Mutational analysis of a nanobody designed against a Mycolicibacterium Dabb family protein

A glutamine on one of the target's helices lies at the heart of this site, where two loops of the starting nanobody meet around it. The target is a Dabb family protein from Mycolicibacterium, possibly a single domain of it, and the site is mostly helical, with glutamates flanking small and nonpolar residues. All structures and outcomes described here are computed predictions, untested by experiment.

Target sequence: MPVAHVVTFTFKSNTPPESIAELSAALDELASETAALSYRHGADLNIRPGNADYSVTAVFEDEAAFNTYISSERHVQILHGLIEPLGENRSAVQFATTPYSFGHRIAYGPARPRALLD

Starting nanobody: QVQLVESGGGLVQAGGSLRLSCAASGRTSLILTMGWFRQAPGKEREFVAAIFTISGSTYYADSVKGRFTISRDNAKNTVYLQMNSLKPEDTAVYYCAAALKGLSRSSSENYDYWGQGTQVTVSS

Predicted structure:
């Protein structure tokens, strides 16, 4: 049963943009080391008021794959070294995703082939 | 528990070059930043350069930009400081430091582990 993992968090007041860039780069490295079906992260677009500042969203093949991710050295390093010191608030949920959802297909991995742009 | 050991210090003529090394050992997998600081006699310890271990991004004090280069071995446990165009004002004890948190990298209070230092002396 695939597991969706969604995290949102806000940064402490006056967090430097460079620190956010360091977090983003660190999450890119974590994504490259993780056997996730999908892994995305990014800053809020400020489309609506009251949003969090940043999110990670990922899908894992099963709960065991999620547990391997959450306990990995890179994840622990990022959590304690970046997310916790920079973060003000964090909310997270893991929920089961169904393979029978019509109109929703996981057609691509973390990146698309550039040839599709022609 | 992280141990840092600097090497490569010495005496050099103004305009010359030196390369400092810092070998890290122990529980190094949680290190986020490695940096160099220096302290001249009668002065406060000052930031020189830092490297973020995950992305390899580098940061320099204004006084050394364009002359010094910090780098890290792909084996992940050794950082270097290449010091070119040395001036007498660069004379100091150079310290390697490591941080476990991604806080301000130019503040010495944010670094958790420190080496014993290596003397660099630049003569005119």
């Amino acid at each position: 049963m695939p597991v969706a993992h969604v995290v949102t968090f806000t940064f402490k007041s006056n967090t430097p943009p460079e620190s956010i860039a360091e977090l983003s780069a660190a999450l890119d490295e974590l994504a490259s080391e993780t056997a996730a079906l999908s892994y995305r992260h990014g800053a809020d677009l400020n489309i609506r008021p009251g949003n969090a500042d940043y999110s990670v969203t990922a899908v894992f093949e099963d709960e065991a794959a999620f547990n391997t991710y959450i306990s990995s050295e890179r994840h622990v390093q990022i959590l304690h070294g970046l997310i916790e010191p920079l973060g003000e608030n964090r909310s997270a949920v893991q929920f089961a995703t169904t393979p029978y959802s019509f109109g929703h297909r996981i057609a691509y991995g973390p990146a698309r082939p550039r040839a599709l742009l022609d | 528990q992280v141990q840092l050991v600097e090497s490569g210090g010495g005496l050099v003529q103004a305009g010359g070059s030196l390369r400092l090394s810092c070998a890290a050992s122990g529980r190094t997998s949680l290190i986020l930043t490695m940096g160099w600081f220096r302290q001249a006699p009668g002065k406060e310890r000052e930031f020189v350069a830092a490297i973020f271990t995950i992305s390899g991004s580098t940061y320099y004090a204004d006084s050394v930009k364009g002359r010094f280069t910090i780098s890290r071995d792909n084996a992940k446990n050794t950082v270097y400081l290449q010091m070119n165009s040395l001036k007498p004002e660069d004379t100091a004890v150079y310290y390697c430091a490591a941080a476990l948190k991604g806080l301000s990298r130019s503040s010495s209070e944010n670094y958790d582990y420190w080496g014993q230092g290596t003397q660099v002396t630049v003569s005119s």

Residues are numbered sequentially along each chain, not by an antibody scheme. The glutamine is target Gln77, contacted by binder Leu30, Ile31 and Leu32 in CDR1 and Ile54 in CDR2. Binder Phe52, Tyr59 and Arg105 gather around target Glu22, while Lys101 and Gly102 of CDR3 meet target Pro85 and Gly81. Every mutation is in the binder, and each mutant is made from, and compared with, the baseline, meaning the best design so far.

(1) S29P/L32Q is predicted to be strongly unfavorable for binding. In the baseline, Ser29 rests against target Glu73 and Leu32 covers target Gln77, Gly81 and Leu82, but the mutant cannot be placed reliably. Proline may constrain CDR1, and glutamine may be too polar for the patch around Leu82.

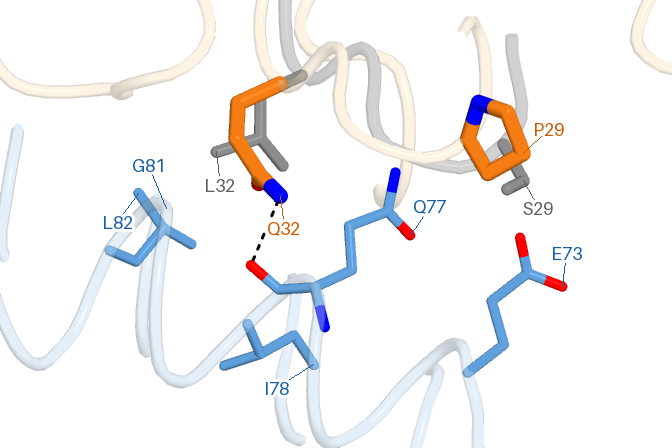
L32Q and S29P near target Glu73, Gln77, Gly81 and Leu82, with old side chains in gray, new ones in orange and target residues in blue. Here and below, any dashes link polar atoms that lie close in one sampled model; the text goes by what most predictions agree on, which may be fewer bonds.

(2) In comparison to the baseline, the binder carrying L32I/T53V shows a predicted gain in affinity. Ile32 keeps target Gln77 and Leu82 but gives up Gly81, while Val53, like the threonine before it, only grazes Gln77. Binder Leu30 shifts from target Gln77 to Val76, and Phe52 reaches target Leu82. Better nonpolar packing may explain the gain, though neither mutation is isolated. This mutant becomes the baseline.

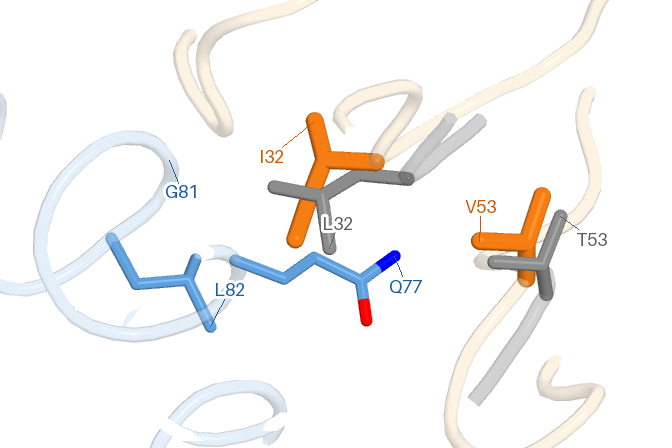
L32I and T53V beside target Gln77, Gly81 and Leu82.

(3) If Y59W/G102R is tested, it is expected to come out far behind the baseline. Tyr59 hydrogen-bonds to target Glu22 and Gly102 makes a backbone-to-backbone hydrogen bond with target Gly81, whereas the mutant has no dependable binding mode. Tryptophan lacks the tyrosine hydroxyl, and arginine may not fit where two main chains approach so closely.

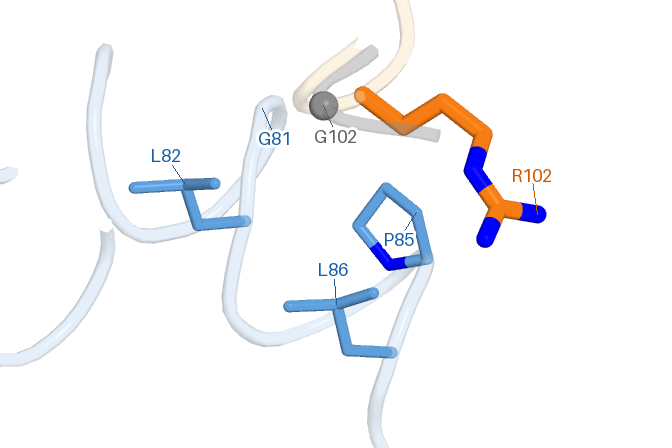
G102R, laid onto the earlier design's pose, near target Gly81, Leu82, Pro85 and Leu86.

(4) F52L/L100S/G102R is modelled as highly unfavorable for binding. It removes the Phe52 ring from target Glu22, Ala26 and Leu82, shortens Leu100, which only brushes target His80 and Gly81, and again replaces Gly102. No credible complex emerges. The recurrence of G102R casts suspicion on it without proving it responsible.

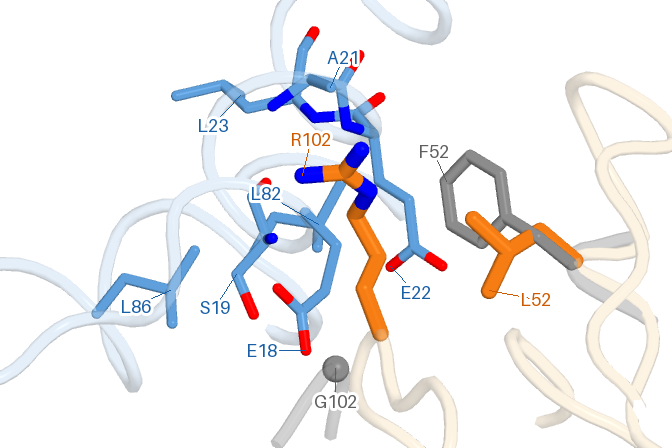
G102R and F52L, laid onto the earlier design's pose, near target Ser19, Glu22, Leu82 and Leu86.

(5) Relative to the baseline, the binder carrying I32L/K101P/R105Y shows a large computed loss of affinity. Before mutation, Lys101 lies against target Pro85 and Arg105 forms a salt bridge with target Glu22; afterwards the docking is uncertain. Leu32 is accommodated in the starting design, so the CDR3 changes are likelier causes, and proline could distort the backbone next to Gly102.

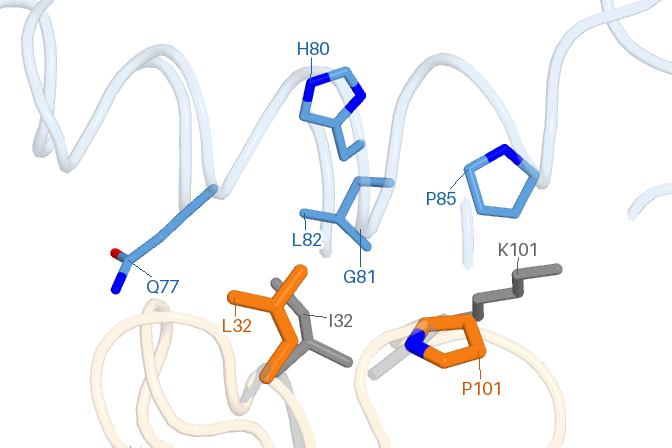
I32L and K101P near target Gln77, Gly81, Leu82 and Pro85.

(6) On testing, F52Y/I54P/L103Q would be expected to fall well behind the baseline. Ile54 bridges two target helices through Ala26, Glu29, Arg74 and Gln77, with Phe52 close by, while Leu103 only skims target Pro85 and Leu86. The mutant's position is unresolved. Proline at 54 could spoil both the bridge and the shape of CDR2, although the other mutations may contribute.

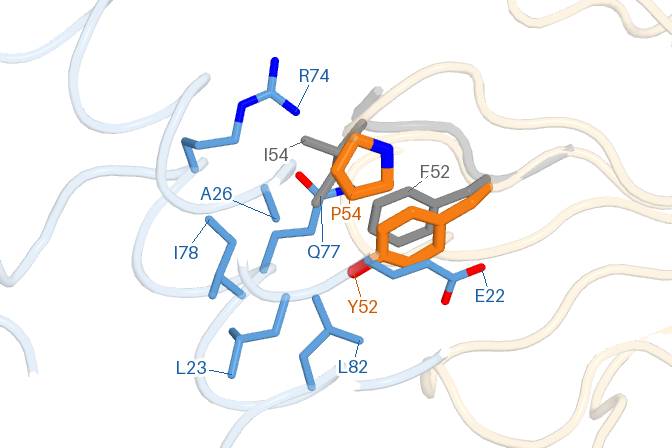
I54P and F52Y, laid onto the earlier design's pose, near target Glu22, Ala26, Arg74 and Gln77.

(7) I32V/R105Y is predicted to be favorable for binding. The smaller Val32 keeps target Gln77 and trades Leu82 for Gly81. Tyr105 lies against target Glu18 in place of the arginine's salt bridge to Glu22, and binder Ser55 gains a hydrogen bond to Glu22. The salt bridge thus appears dispensable, perhaps because a hydroxyl can satisfy the carboxylate instead. Both mutations enter the baseline.

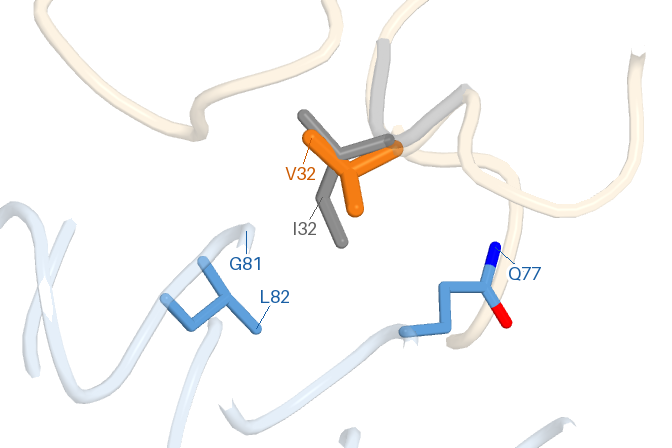
I32V beside target Gln77, Gly81 and Leu82.

(8) Compared with the baseline, the binder carrying V32I/F52Y/S104R shows a steep drop in predicted affinity. Ile32 regains target Leu82, and Tyr52 sits on target Glu22 as phenylalanine does. Ser104 has no stable partner, and Arg104 comes only marginally within reach of target Pro16, Glu18 and Ser19. Meanwhile binder Ser29 loses a hydrogen bond to target Glu73, and Leu30 leaves target Val76. These CDR1 losses may matter, but the contacts do not reveal their cause.

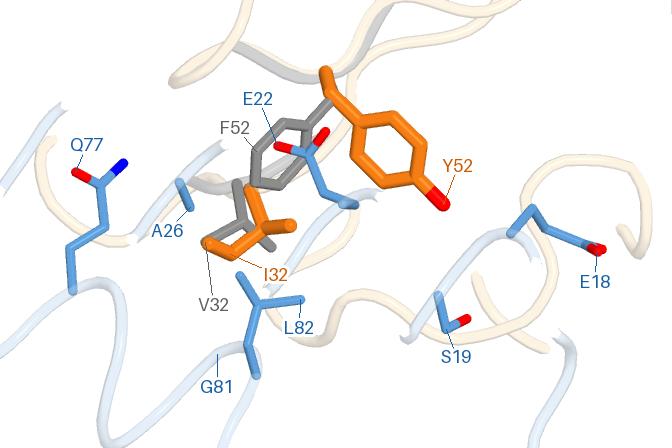
V32I and F52Y near target Glu22, Ala26, Gln77, Gly81 and Leu82.

(9) If L30Q/K101Y is tested, it is predicted to trail the baseline by a wide margin. Tyr101 preserves the lysine's contact with target Pro85. Gln30, however, finds no lasting partner where leucine meets target Val76, and neighboring Ser29 lets go of target Glu73. A polar amide is probably a poor match for valine, loosening this end of CDR1.

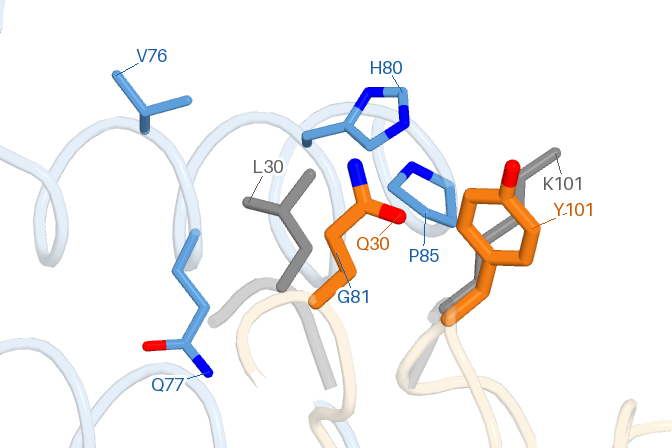
K101Y and L30Q near target Val76, Gln77, His80 and Pro85.

(10) V53L/L103W is computed to be unfavorable for binding. Leu53 loses the valine's faint contact with target Gln77, while Trp103 spreads over target Pro16, Ser19 and Leu86, which is more than leucine achieves. Binder Val32 gains target Leu82, but Lys101 moves from target Pro85 to Gly81 and Ser29 stops packing against target Glu73. The large ring may win its contacts by displacing others.

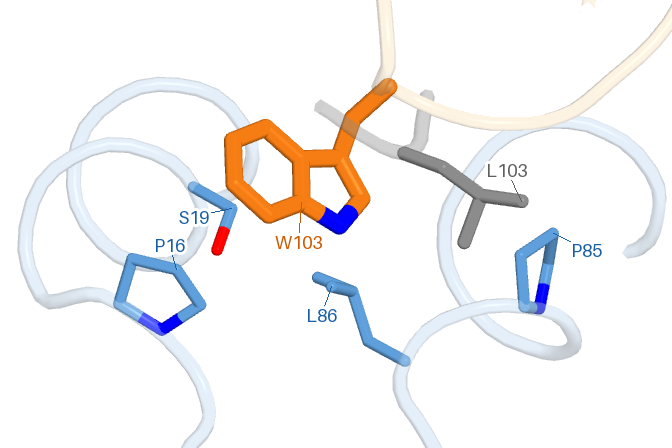
L103W beside target Pro16, Ser19, Pro85 and Leu86.

(11) Against the baseline, the binder carrying I54R/Y59F shows a severe modelled loss of affinity, with no trustworthy pose. Tyr59 makes only glancing contact with target Glu18 in this baseline, so the loss of the bridging Ile54 is the more plausible cause. Arginine might pair with target Glu29, but it would also bring a long, positive side chain close to target Arg74.

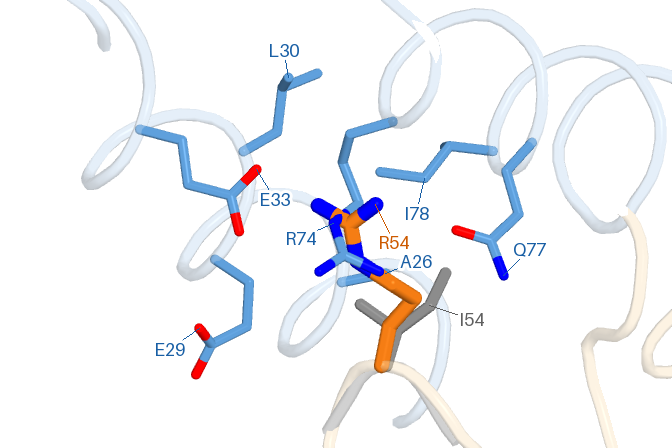
I54R, laid onto the earlier design's pose, near target Ala26, Glu29, Arg74 and Gln77.

(12) Put to the test, L100K/L103H is expected to finish far behind the baseline. Both leucines are peripheral, Leu100 near target His80 and Gly81 and Leu103 near target Pro85 and Leu86, yet the mutant has no well-defined placement. Such light contacts do not explain the result; the leucines may help to shape CDR3.

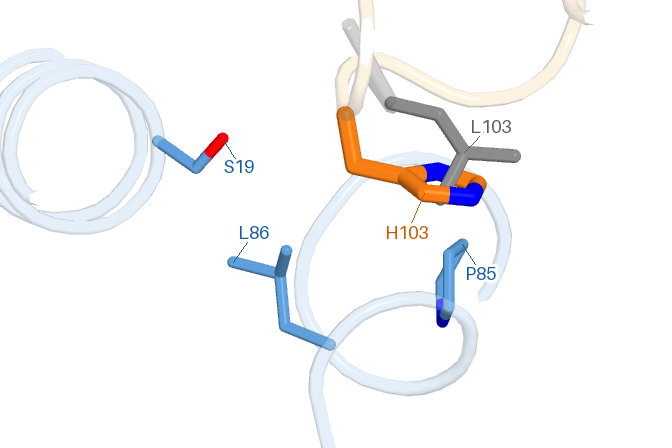
L103H near target Ser19, Pro85 and Leu86.

(13) V32L/T33A/G102A is predicted to be unfavorable for binding. Leu32 adds target Leu82, and position 33 stays off the target. Ala102 keeps the backbone bond to target Gly81, gains another to Ser19 and touches Glu22. Elsewhere, binder Ser29 and Ile54 gain backbone hydrogen bonds to target Gln77 and Glu22, and Phe52 reaches target Glu18. Yet Ile31 loses its bond to Gln77, Leu30 leaves Val76 and Ser29 no longer packs against Glu73, suggesting a shift that costs more than it returns.

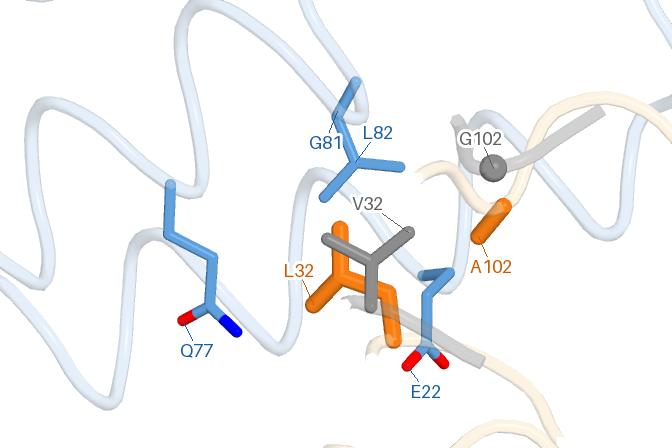
G102A and V32L near target Glu22, Gln77, Gly81 and Leu82.

(14) In comparison to the baseline, the binder carrying I54P/L100Y/L103I shows a large predicted loss of affinity. The two CDR3 leucines contribute little direct contact, whereas Ile54 spans target Ala26, Glu29, Arg74 and Gln77. As with the other replacements of Ile54, no convincing complex forms, which supports a need for isoleucine without isolating it.

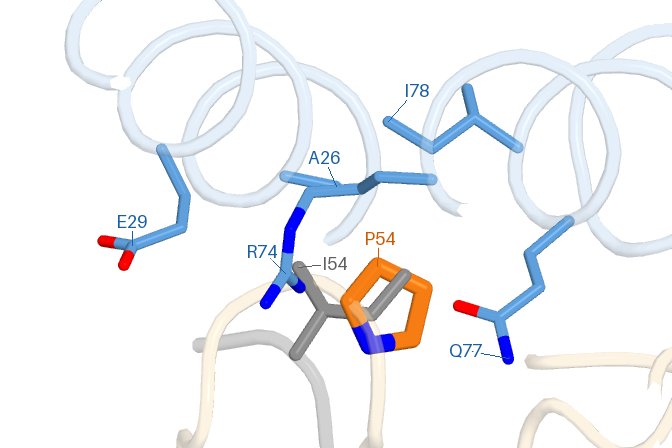
I54P near target Ala26, Glu29, Arg74 and Gln77.

(15) If L30N/Y105M is tested, it is expected to come out behind the baseline. Met105 maintains the tyrosine's contact with target Glu18, but Asn30 loses target Val76. Binder Ser29 also detaches from target Glu73, and Val32 from target Gln77. The resemblance to mutant 9 suggests that a nonpolar residue at 30 steadies CDR1.

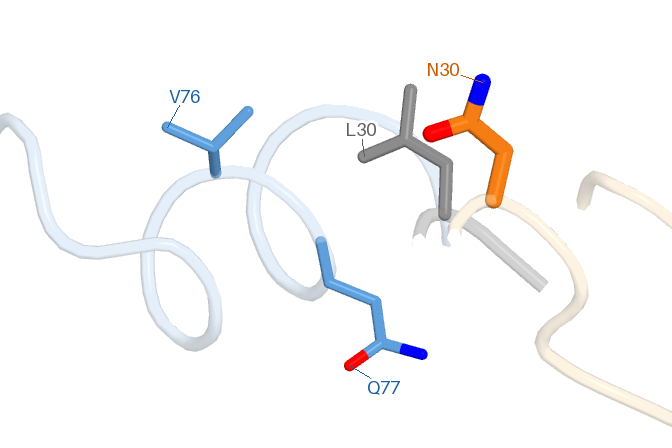
L30N beside target Val76 and Gln77.

(16) V32I/T33I/F52Y is predicted to be favorable for binding. Ile32 adds target Leu82 to Gln77 and Gly81, Tyr52 stays against target Glu22, and Ile33, like threonine, has no steady partner on the target. Mutant 8 shares V32I/F52Y but fares far worse, so the difference lies in gaining T33I, avoiding S104R, or both. Ile33 might support the loops from within, though the contacts cannot show this. All three mutations are retained.

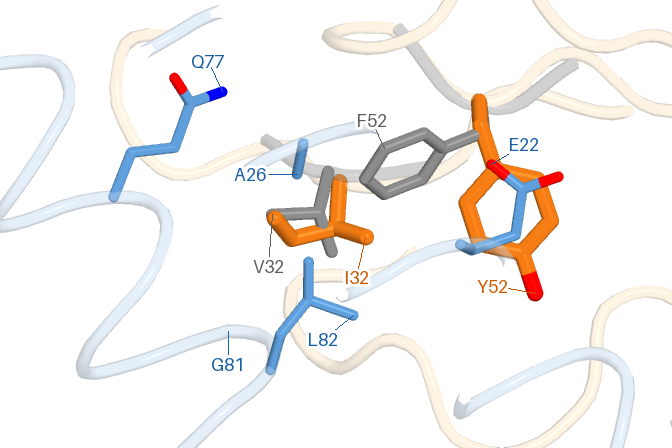
V32I and F52Y beside target Glu22, Ala26, Gln77, Gly81 and Leu82.

Mutant 16 is the best design overall. It differs from the start by L32I/T33I/F52Y/T53V/R105Y and is predicted to bind far better, with a confidently modelled interface.

Final nanobody: QVQLVESGGGLVQAGGSLRLSCAASGRTSLIIIMGWFRQAPGKEREFVAAIYVISGSTYYADSVKGRFTISRDNAKNTVYLQMNSLKPEDTAVYYCAAALKGLSYSSSENYDYWGQGTQVTVSS

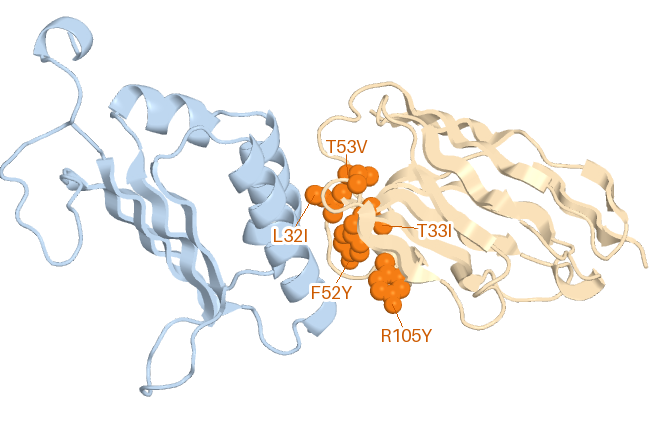
The final complex, with the target in pale blue, the binder in pale orange and side chains that differ from the start as orange spheres.

The predictions favor a binder that surrounds target Gln77 with aliphatic side chains: leucine at 30 against Val76, a branched residue such as isoleucine at 32 over Gly81 and Leu82, and isoleucine at 54 between the helices. Ser29 against target Glu73 and the backbone bond from Ile31 to Gln77 complete this region. Target Glu22 is well served by an aromatic ring at 52 and hydrogen bonds from Ser55, Ser57 and Tyr59, with no need for a salt bridge. In CDR3, the models favor glycine at 102 bonded to target Gly81, with Lys101 and Leu103 against Pro85 and the Leu103 backbone bonded to Ser19.

Because mutations always come in combination, the cautions are inferences. The predictions argue against polar amides at 30 and 32, proline at 29, 54 or 101, arginine at 54, 102 or 104, and replacing the leucines at 100 and 103. They also disfavor new CDR3 contacts that come at the expense of CDR1's hold on the target.